# Designing an antibody Fv against a Bacteroidota nucleotidyltransferase family protein

Target sequence: MDLKSIISQHHQAFINLCQKYQVEKIYAFGSSITSNFNPETSDIDIIVKIDIQNPADRGDALLSFWNKLEELFKRKVDLLTDDAIKNPYLKKNIDQTKKLIYDRRGEKVFN

Starting Fv, numbered sequentially along each chain: VH: EVKLLESGGGLVQPGGSQKLSCAASGFTFSDYWMSWVRQAPGKGLEWIGEIQSRSFTANYTPSLKDKFIISRDNAKNTLYLQMSKVRSEDTALYYCARSNSNAMDYWGQGTTLTVSS VL: DIVMTQAAFSNPVTLGTSASISCRSSKSFNPLLAFNGLYWYLQKPGQSPQLLIYQLSNRASGVPDRFSSSGSGTDFTLRISRVEAEDVGVYYCAQRDKPLVTFGGGTKLEIK

Here is the predicted structure of the unmutated complex.
């Protein structure tokens, strides 16, 4: 069972949270996209983009969304944003290996 | 020019109450989370808590959450700290700080609360 | 709760040389997280604290590039190349562990 399976078990609730907090895209990265992922115990590593222009409102939404995801998945979520990654080599590596798991346009979890 | 000015300190008796204020100017106050941090004489920094910019959700260091209430008035550009049942260990310099929801990027000069024995 | 541990004093350094300040957390964490990241603050003598580093390695506005931070797991280091007299003060590491912010005890940088 992988991260996709965990999200599928809570599909409608996950979509509702993403819509409520104006989430544009979510990517999985790190151990969440490797064969070492344990669906019962592994932390969930995600990068979230929220479509809110005002920085304080975006921060409020991000924190609330993060709390609700941990409640939904009953485990620790390590949450990053695009602007948190300033090192260009690290950013390139993450961009090349990350996996899209939510896109608002399609309202779907990526296979 | 970003400016944060704390006030309302002074001498307070044990068991008493006190309300500290932080007047903000030079930035859009309602766009920032705000924090309180204190520093006892000769000691390090202790985070008291924070309040979100518009939801007014406040979070506290657990040992302080029943003693302190953080609030804000965005119309007056003012942050508040209401303290109750103060004790000698609450004697400290109290700073307000603005936060960009990530880090505390600007700090005031602080106001001193002294709890007499 | 996460405890952040720092030595109270650095080894004294000569002006123009490098200094390192260590910070150790009681639990491993990802120092890049916005709500669970690692931060450094400086309090110069008689002054309010100021932000130096946020999210492990990002320098705050106006902070010279001779300040850098690195680390992973439980061990983190602030490095100051070419120490200047104005760098004296107490350096605090901090960790945000949603929602808490926890400061280390502070390390006083001493100049020979």
């Amino acid at each position: 069972m992988d991260l996709k399976s965990i999200i599928s078990q809570h599909h409608q609730a996950f979509i509702n949270l993403c819509q409520k907090y104006q989430v544009e895209k979510i990517y999985a990265f790190g151990s969440s996209i490797t064969s070492n992922f344990n669906p019962e115990t592994s932390d969930i590593d995600i990068i979230v983009k929220i479509d809110i222009q005002n920085p304080a409102d975006r921060g409020d939404a991000l924190l609330s969304f993060w709390n609700k995801l941990e409640e939904l998945f009953k485990r620790k979520v390590d949450l990053l944003t695009d602007d948190a990654i300033k090192n260009p080599y690290l950013k390139k590596n993450i961009d090349q290996t990350k996996k899209l798991i939510y896109d608002r346009r399609g309202e779907k979890v990526f296979n | 020019e970003v400016k944060l000015l704390e006030s309302g300190g002074g001498l307070v008796q044990p068991g008493g109450s006190q309300k500290l204020s932080c007047a903000a100017s030079g930035f859009t106050f309602s766009d920032y989370w705000m924090s309180w941090v204190r520093q006892a004489p000769g000691k390090g920094l202790e985070w008291i808590g924070e309040i979100q910019s518009r939801s007014f959700t406040a979070n506290y260091t657990p040992s302080l959450k029943d003693k302190f209430i953080i609030s804000r008035d965005n119309a007056k550009n003012t942050l508040y700290l209401q303290m109750s049942k103060v004790r000698s260990e609450d004697t400290a310099l109290y700073y307000c700080a603005r936060s960009n929801s990530n880090a505390m990027d600007y700090w005031g000069q602080g106001t001193t609360l002294t709890v007499s024995s | 709760d996460i405890v952040m541990t720092q030595a109270a004093f650095s080894n004294p350094v000569t002006l123009g040389t490098s200094a390192s300040i260590s910070c150790r957390s009681s639990k491993s964490f990802n120092p890049l997280l916005a709500f669970n990241g690692l931060y450094w603050y400086l309090q110069k003598p008689g002054q309010s604290p100021q932000l130096l580093i946020y999210q492990l390695s990002n320098r705050a506005s106006g902070v010279p590039d001779r300040f850098s931070s690195s680390g992973s797991g439980t061990d983190f280091t602030l490095r100051i190349s070419r120490v200047e007299a104005e760098d004296v003060g107490v350096y605090y590491c901090a960790q945000r562990d949603k929602p808490l912010v926890t400061f280390g005890g502070g390390t006083k940088l001493e100049i020979k």

All structures and binding outcomes here come from computation, and none has been measured.

## The heavy-chain loops and their light-chain neighbors

Problem: Is the heavy-chain Q52S/S101G variant predicted to improve on the starting design?

Solution: No, it is a step backward. Heavy-chain Gln52 rests against target Asp60, and heavy-chain Ser101 grazes target Gly59. The variant cannot be placed reliably on the target, so contacts do not explain the decline. The starting design remains the running best.

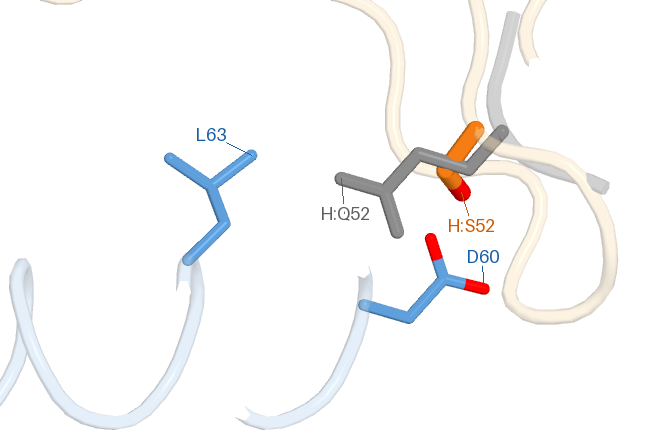
Heavy-chain Q52S near target Asp60 and Leu63, with the old side chain gray, the new one orange and target residues blue. The close-ups each come from a single predicted structure, whose polar contacts are dashed; the text counts only contacts that most of the models share.

Problem: What is the expected binding outcome of heavy-chain Q52L with light-chain N36S?

Solution: Probably improved binding, and both substitutions carry forward. Heavy-chain Leu52 keeps the contact with target Asp60 and also reaches Leu63, a natural partner for a nonpolar side chain. Light-chain Ser36 gives up asparagine's contact with target Trp66, which light-chain Ala34 now meets. The heavy-chain Ser55 backbone also gains a hydrogen bond to target Asp60. Either substitution could account for the gain.

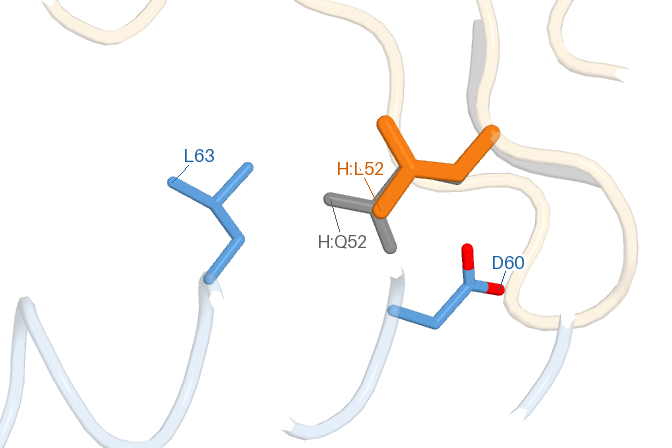
Heavy-chain Q52L near target Asp60 and Leu63.

Problem: True or false: with heavy-chain R54K and light-chain A34D, predicted binding falls below the running best.

Solution: True, it falls far below. Heavy-chain Arg54 forms a salt bridge with target Asp57 and a hydrogen bond with target Asn54, while light-chain Ala34 lies against target Trp66 and Leu79. No dependable structure emerges. Lysine may not reproduce arginine's bonding, and aspartate may be costly to bury on a nonpolar patch.

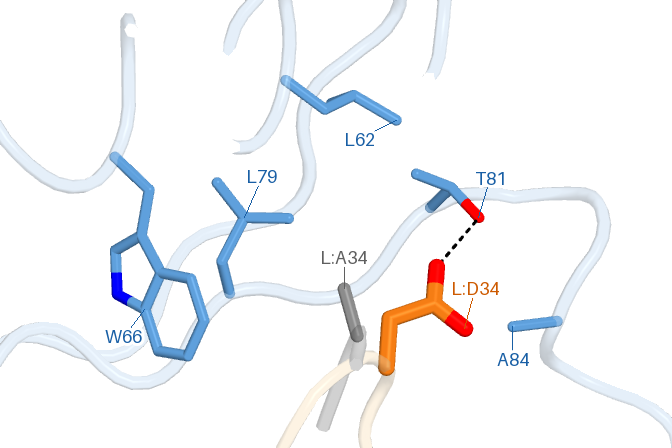
Light-chain A34D near target Leu62, Trp66 and Leu79.

Problem: Is heavy-chain N59S with light-chain K98G predicted to improve on the running best?

Solution: No, it is a setback. Heavy-chain Asn59 only brushes target Leu63, but light-chain Lys98 lies along target Leu63 and Trp66, hydrogen-bonds to Asn67 and pairs with Glu70. Removing that lysine side chain seems the likelier cause, although the variant's placement is uncertain.

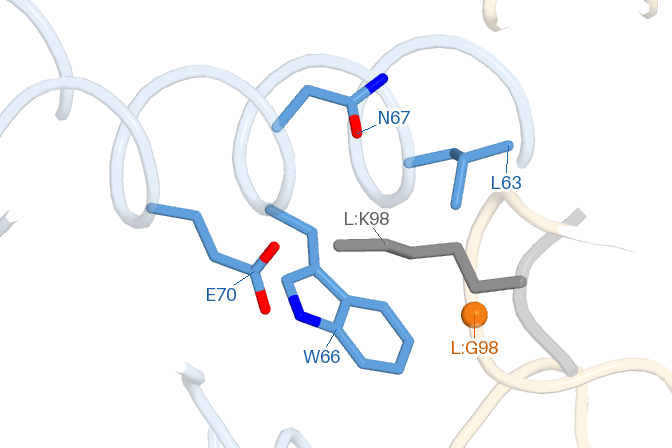
Light-chain K98G near target Leu63, Trp66, Asn67 and Glu70.

Problem: What binding outcome is expected from heavy-chain W33Y with light-chain L32V?

Solution: Probably greatly diminished binding. Heavy-chain Trp33 hydrogen-bonds to target Asp60 and covers Leu63, while light-chain Leu32 touches target Leu80 and Leu90. The smaller replacements may fit these partners poorly, but there is no trustworthy model of the complex to check.

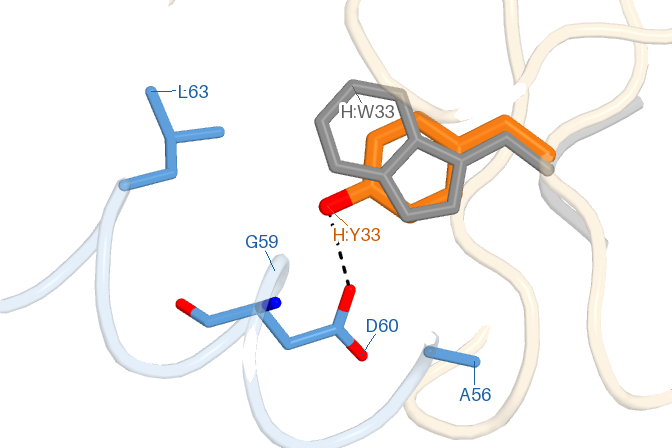
Heavy-chain W33Y near target Gly59, Asp60 and Leu63.

## The light-chain loops around target Trp66 and Lys76

Problem: True or false: with heavy-chain S101Q and light-chain D97Y, the Fv is predicted to bind less well than the running best.

Solution: False; predicted binding improves, and both substitutions are kept. Neither original residue has a steady target contact. Light-chain Tyr97 now leans on target Lys76 and hydrogen-bonds to it, while heavy-chain Gln101 skims target Pro55 and Ala56. Light-chain Lys98 loses its contact with target Leu63. Longer reach may help at both substituted positions, but their contributions cannot be separated.

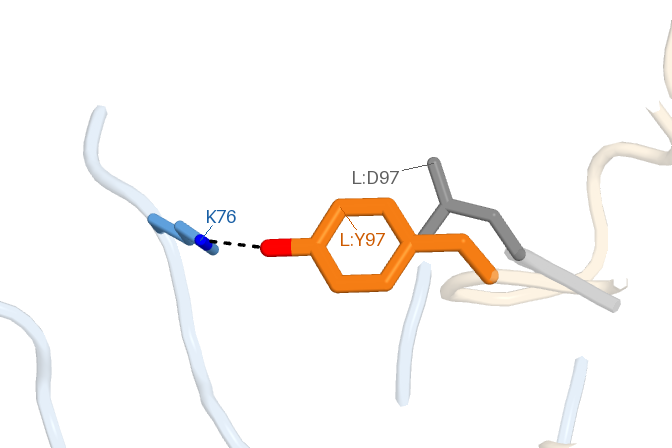
Light-chain D97Y near target Lys76.

Problem: Is heavy-chain R54Y with light-chain F35T predicted to be an improvement?

Solution: No, it is a large step backward. Light-chain Phe35 nestles among target Gly59, Leu62, Leu63 and Trp66, a surface threonine is probably too small to cover. Tyrosine also lacks the charge that pairs heavy-chain Arg54 with target Asp57. Both explanations are inferences, since the variant has no reliable bound structure.

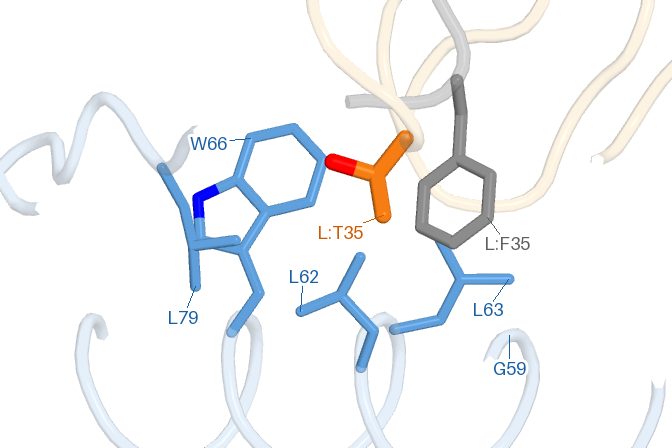
Light-chain F35T near target Gly59, Leu62, Leu63 and Trp66.

Problem: What is the expected binding outcome of light-chain A34P?

Solution: Probably improved binding, making this the running best. Light-chain Ala34 touches target Leu79 and shares a backbone hydrogen bond with it. Proline gives up that bond but contacts target Leu62, Trp66 and Leu79, and light-chain Leu33 now meets target Trp66 too. Broader nonpolar contact, perhaps with a stiffer loop, appears to outweigh the lost bond.

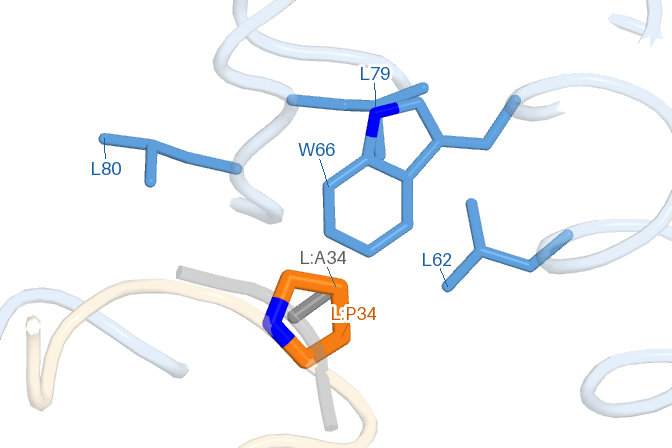
Light-chain A34P near target Leu62, Trp66 and Leu79.

## Both chains along the target helix bearing Asp60 and Leu63

Problem: True or false: heavy-chain D31T/L52V weakens predicted binding relative to the running best.

Solution: True, it is expected to bind less well. Heavy-chain position 31 grazes target Ala56 with either side chain. Heavy-chain Val52 still touches target Asp60 but no longer reaches Leu63, and heavy-chain Ser55 stops pressing against target Asp60. Valine's shorter reach is a plausible cause, though this pair does not isolate it.

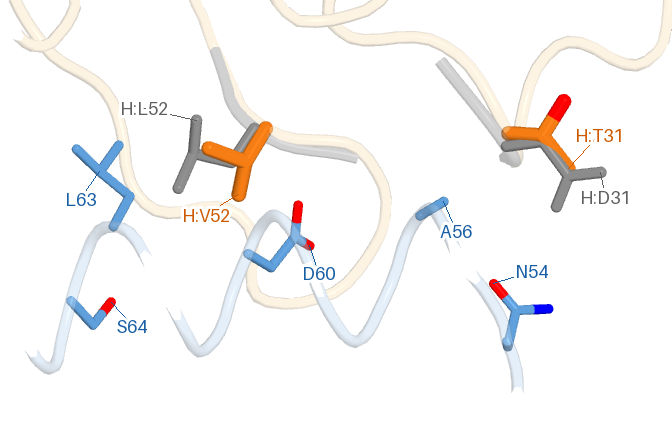
Heavy-chain D31T/L52V near target Ala56, Asp60 and Leu63.

Problem: Is light-chain L33F/F35I predicted to improve on the running best?

Solution: No, it is far worse. Light-chain Phe33 keeps leucine's contacts with target Trp66 and Asp78 and adds Leu80. Light-chain Ile35, however, holds only target Leu63 and Trp66, losing Gly59 and Leu62. Heavy-chain Ser53 and Ser55 also lose their backbone hydrogen bonds to target Asp60. Contacts gained elsewhere apparently cannot make up for these losses.

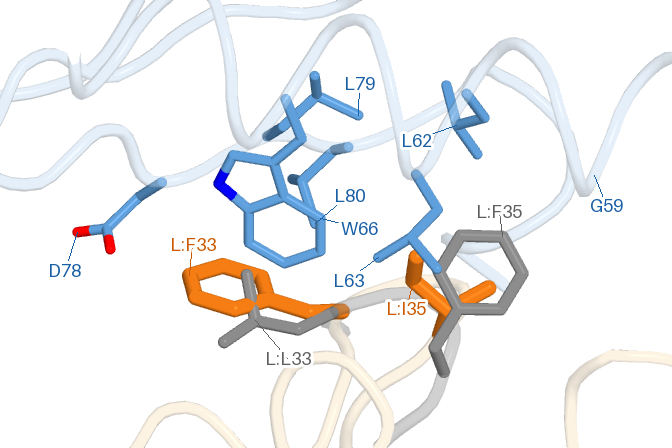
Light-chain L33F/F35I near target Leu62, Leu63, Trp66 and Leu80.

Problem: What binding outcome is expected from heavy-chain N59F?

Solution: Probably improved binding, and the substitution carries forward. Where asparagine hardly reaches target Leu63, phenylalanine settles against it. With no other contact changing, the gain likely comes from burying more of this nonpolar side chain.

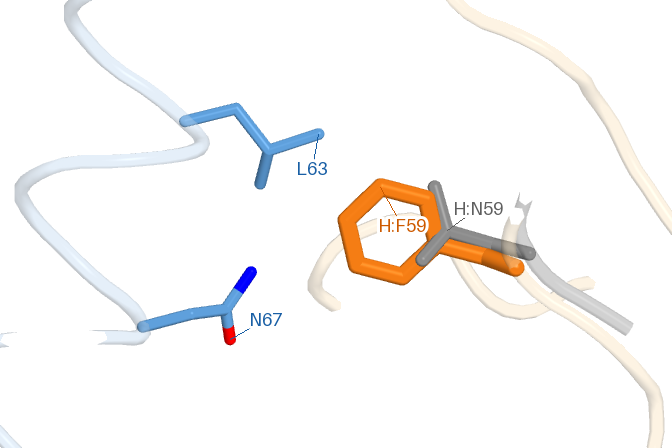
Heavy-chain N59F near target Leu63 and Asn67.

Problem: True or false: with heavy-chain R54E, the Fv is no longer predicted to bind as well as the running best.

Solution: True, modelled binding weakens. Arginine's salt bridge to target Asp57 disappears, along with its hydrogen bond to target Asn54 and its backbone bond to Asp60. Glutamate merely brushes target Asp57, probably because like charges repel. Heavy-chain Trp33 and Leu52 also lose hold of target Leu63, suggesting that the disturbance spreads.

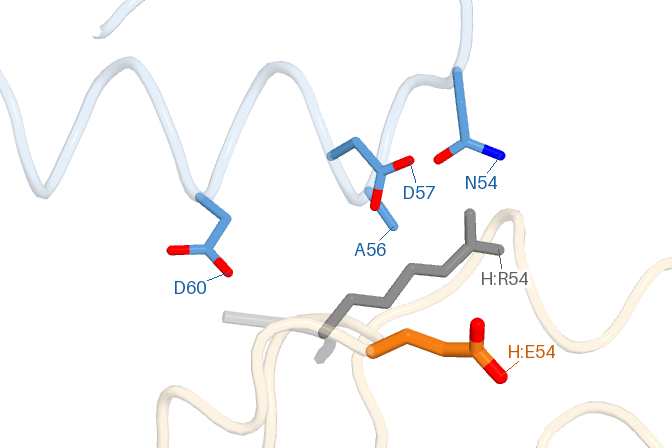
Heavy-chain R54E near target Asn54, Asp57 and Asp60.

Problem: Is light-chain F35H predicted to be an improvement?

Solution: No, it is a major setback. Histidine retains phenylalanine's contact with target Trp66 but loses Gly59, Leu62 and Leu63. This lone substitution shows how much light-chain position 35 matters in the model. A smaller, more polar ring seems ill suited to the hydrophobic patch, even though other light-chain residues pick up contacts.

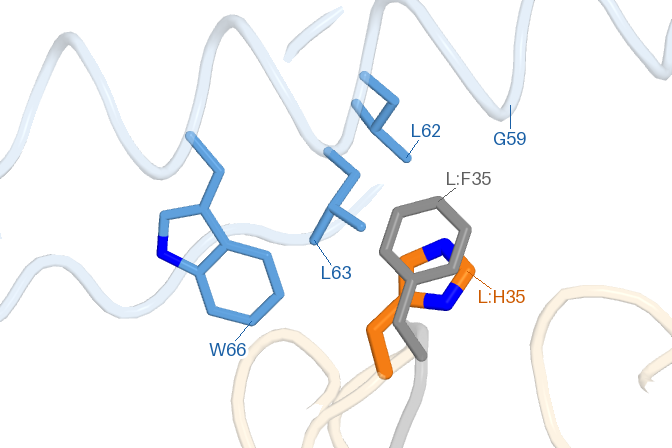
Light-chain F35H near target Gly59, Leu62, Leu63 and Trp66.

Problem: What is the expected binding outcome of heavy-chain L52Q/F59N?

Solution: Probably diminished binding. Both positions return to their starting amides: heavy-chain Gln52 keeps target Asp60 but loses Leu63, and heavy-chain Asn59 only skims target Leu63 and Asn67. Heavy-chain Gln101 also loses a hydrogen bond to the target Pro55 backbone. The result fits a preference for nonpolar cover over target Leu63.

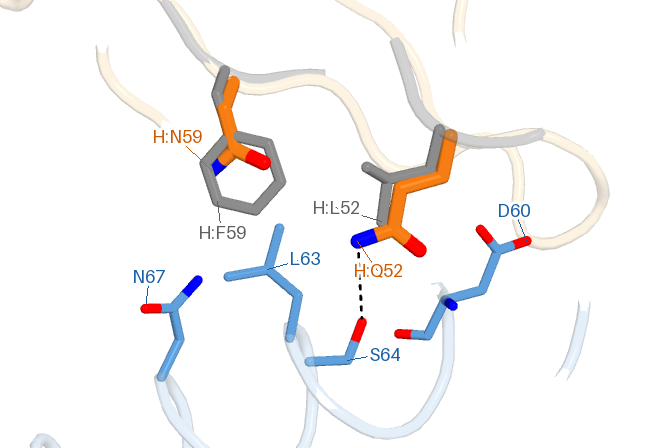
Heavy-chain L52Q/F59N near target Asp60, Leu63 and Asn67.

Problem: True or false: heavy-chain W33N with light-chain L32S lowers predicted binding relative to the running best.

Solution: True, and by a wide margin. Heavy-chain Asn33 makes no stable contact, forfeiting tryptophan's hydrogen bond to target Asp60 and its cover of Leu63. Heavy-chain Ser53 and Gln101 lose hydrogen bonds too. Light-chain Ser32 still touches target Leu80, as leucine does, so the missing tryptophan is the likelier cause, though it is not tested alone.

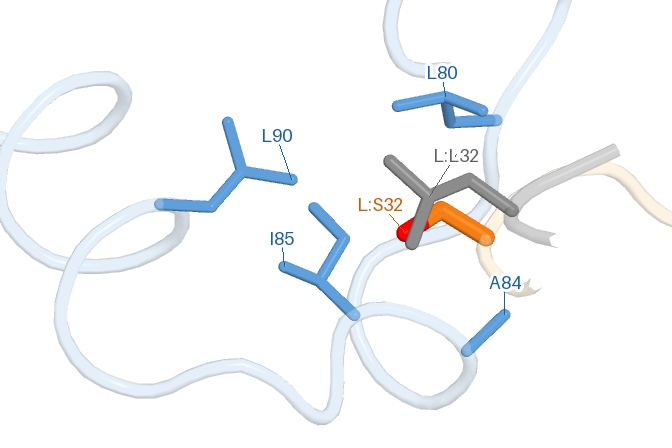
Light-chain L32S near target Leu80, Ala84, Ile85 and Leu90.

## The whole interface

The overall best design carries heavy-chain Q52L/N59F/S101Q and light-chain A34P/N36S/D97Y. It is predicted to bind far better than the start, and its interface is modelled with confidence.

Final sequence: VH: EVKLLESGGGLVQPGGSQKLSCAASGFTFSDYWMSWVRQAPGKGLEWIGEILSRSFTAFYTPSLKDKFIISRDNAKNTLYLQMSKVRSEDTALYYCARSNQNAMDYWGQGTTLTVSS VL: DIVMTQAAFSNPVTLGTSASISCRSSKSFNPLLPFSGLYWYLQKPGQSPQLLIYQLSNRASGVPDRFSSSGSGTDFTLRISRVEAEDVGVYYCAQRYKPLVTFGGGTKLEIK

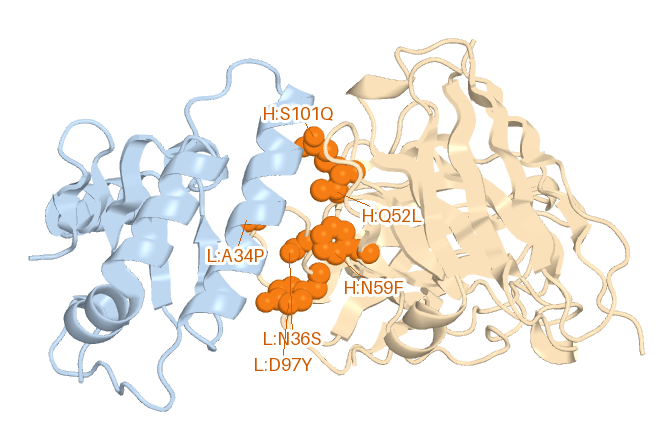
The final complex, with the target pale blue, the binder pale orange and side chains that differ from the start as orange spheres.

The predictions favor broad nonpolar cover over target Leu62, Leu63, Trp66 and Leu79. Light-chain Phe35 and Pro34 and heavy-chain Phe59 have the clearest support, each from a single substitution. Paired substitutions also point to leucine at heavy-chain position 52 and tryptophan at heavy-chain position 33.

Around that core, they favor complementary polar groups. Heavy-chain Arg54 pairs with target Asp57, and light-chain Lys98 meets target Asn67 and Glu70. Target Asp60 takes hydrogen bonds from heavy-chain Trp33 and the backbone of heavy-chain residues 53 to 55. Heavy-chain Gln101 and light-chain Tyr97 are favored as a pair, although tyrosine's contact with target Lys76 is not evident in the final model.

The predictions argue against smaller or more polar residues at light-chain position 35 and against negative charge at heavy-chain position 54. Less directly, they discourage aspartate at light-chain position 34 and shortening heavy-chain Trp33, heavy-chain Leu52 or light-chain Lys98.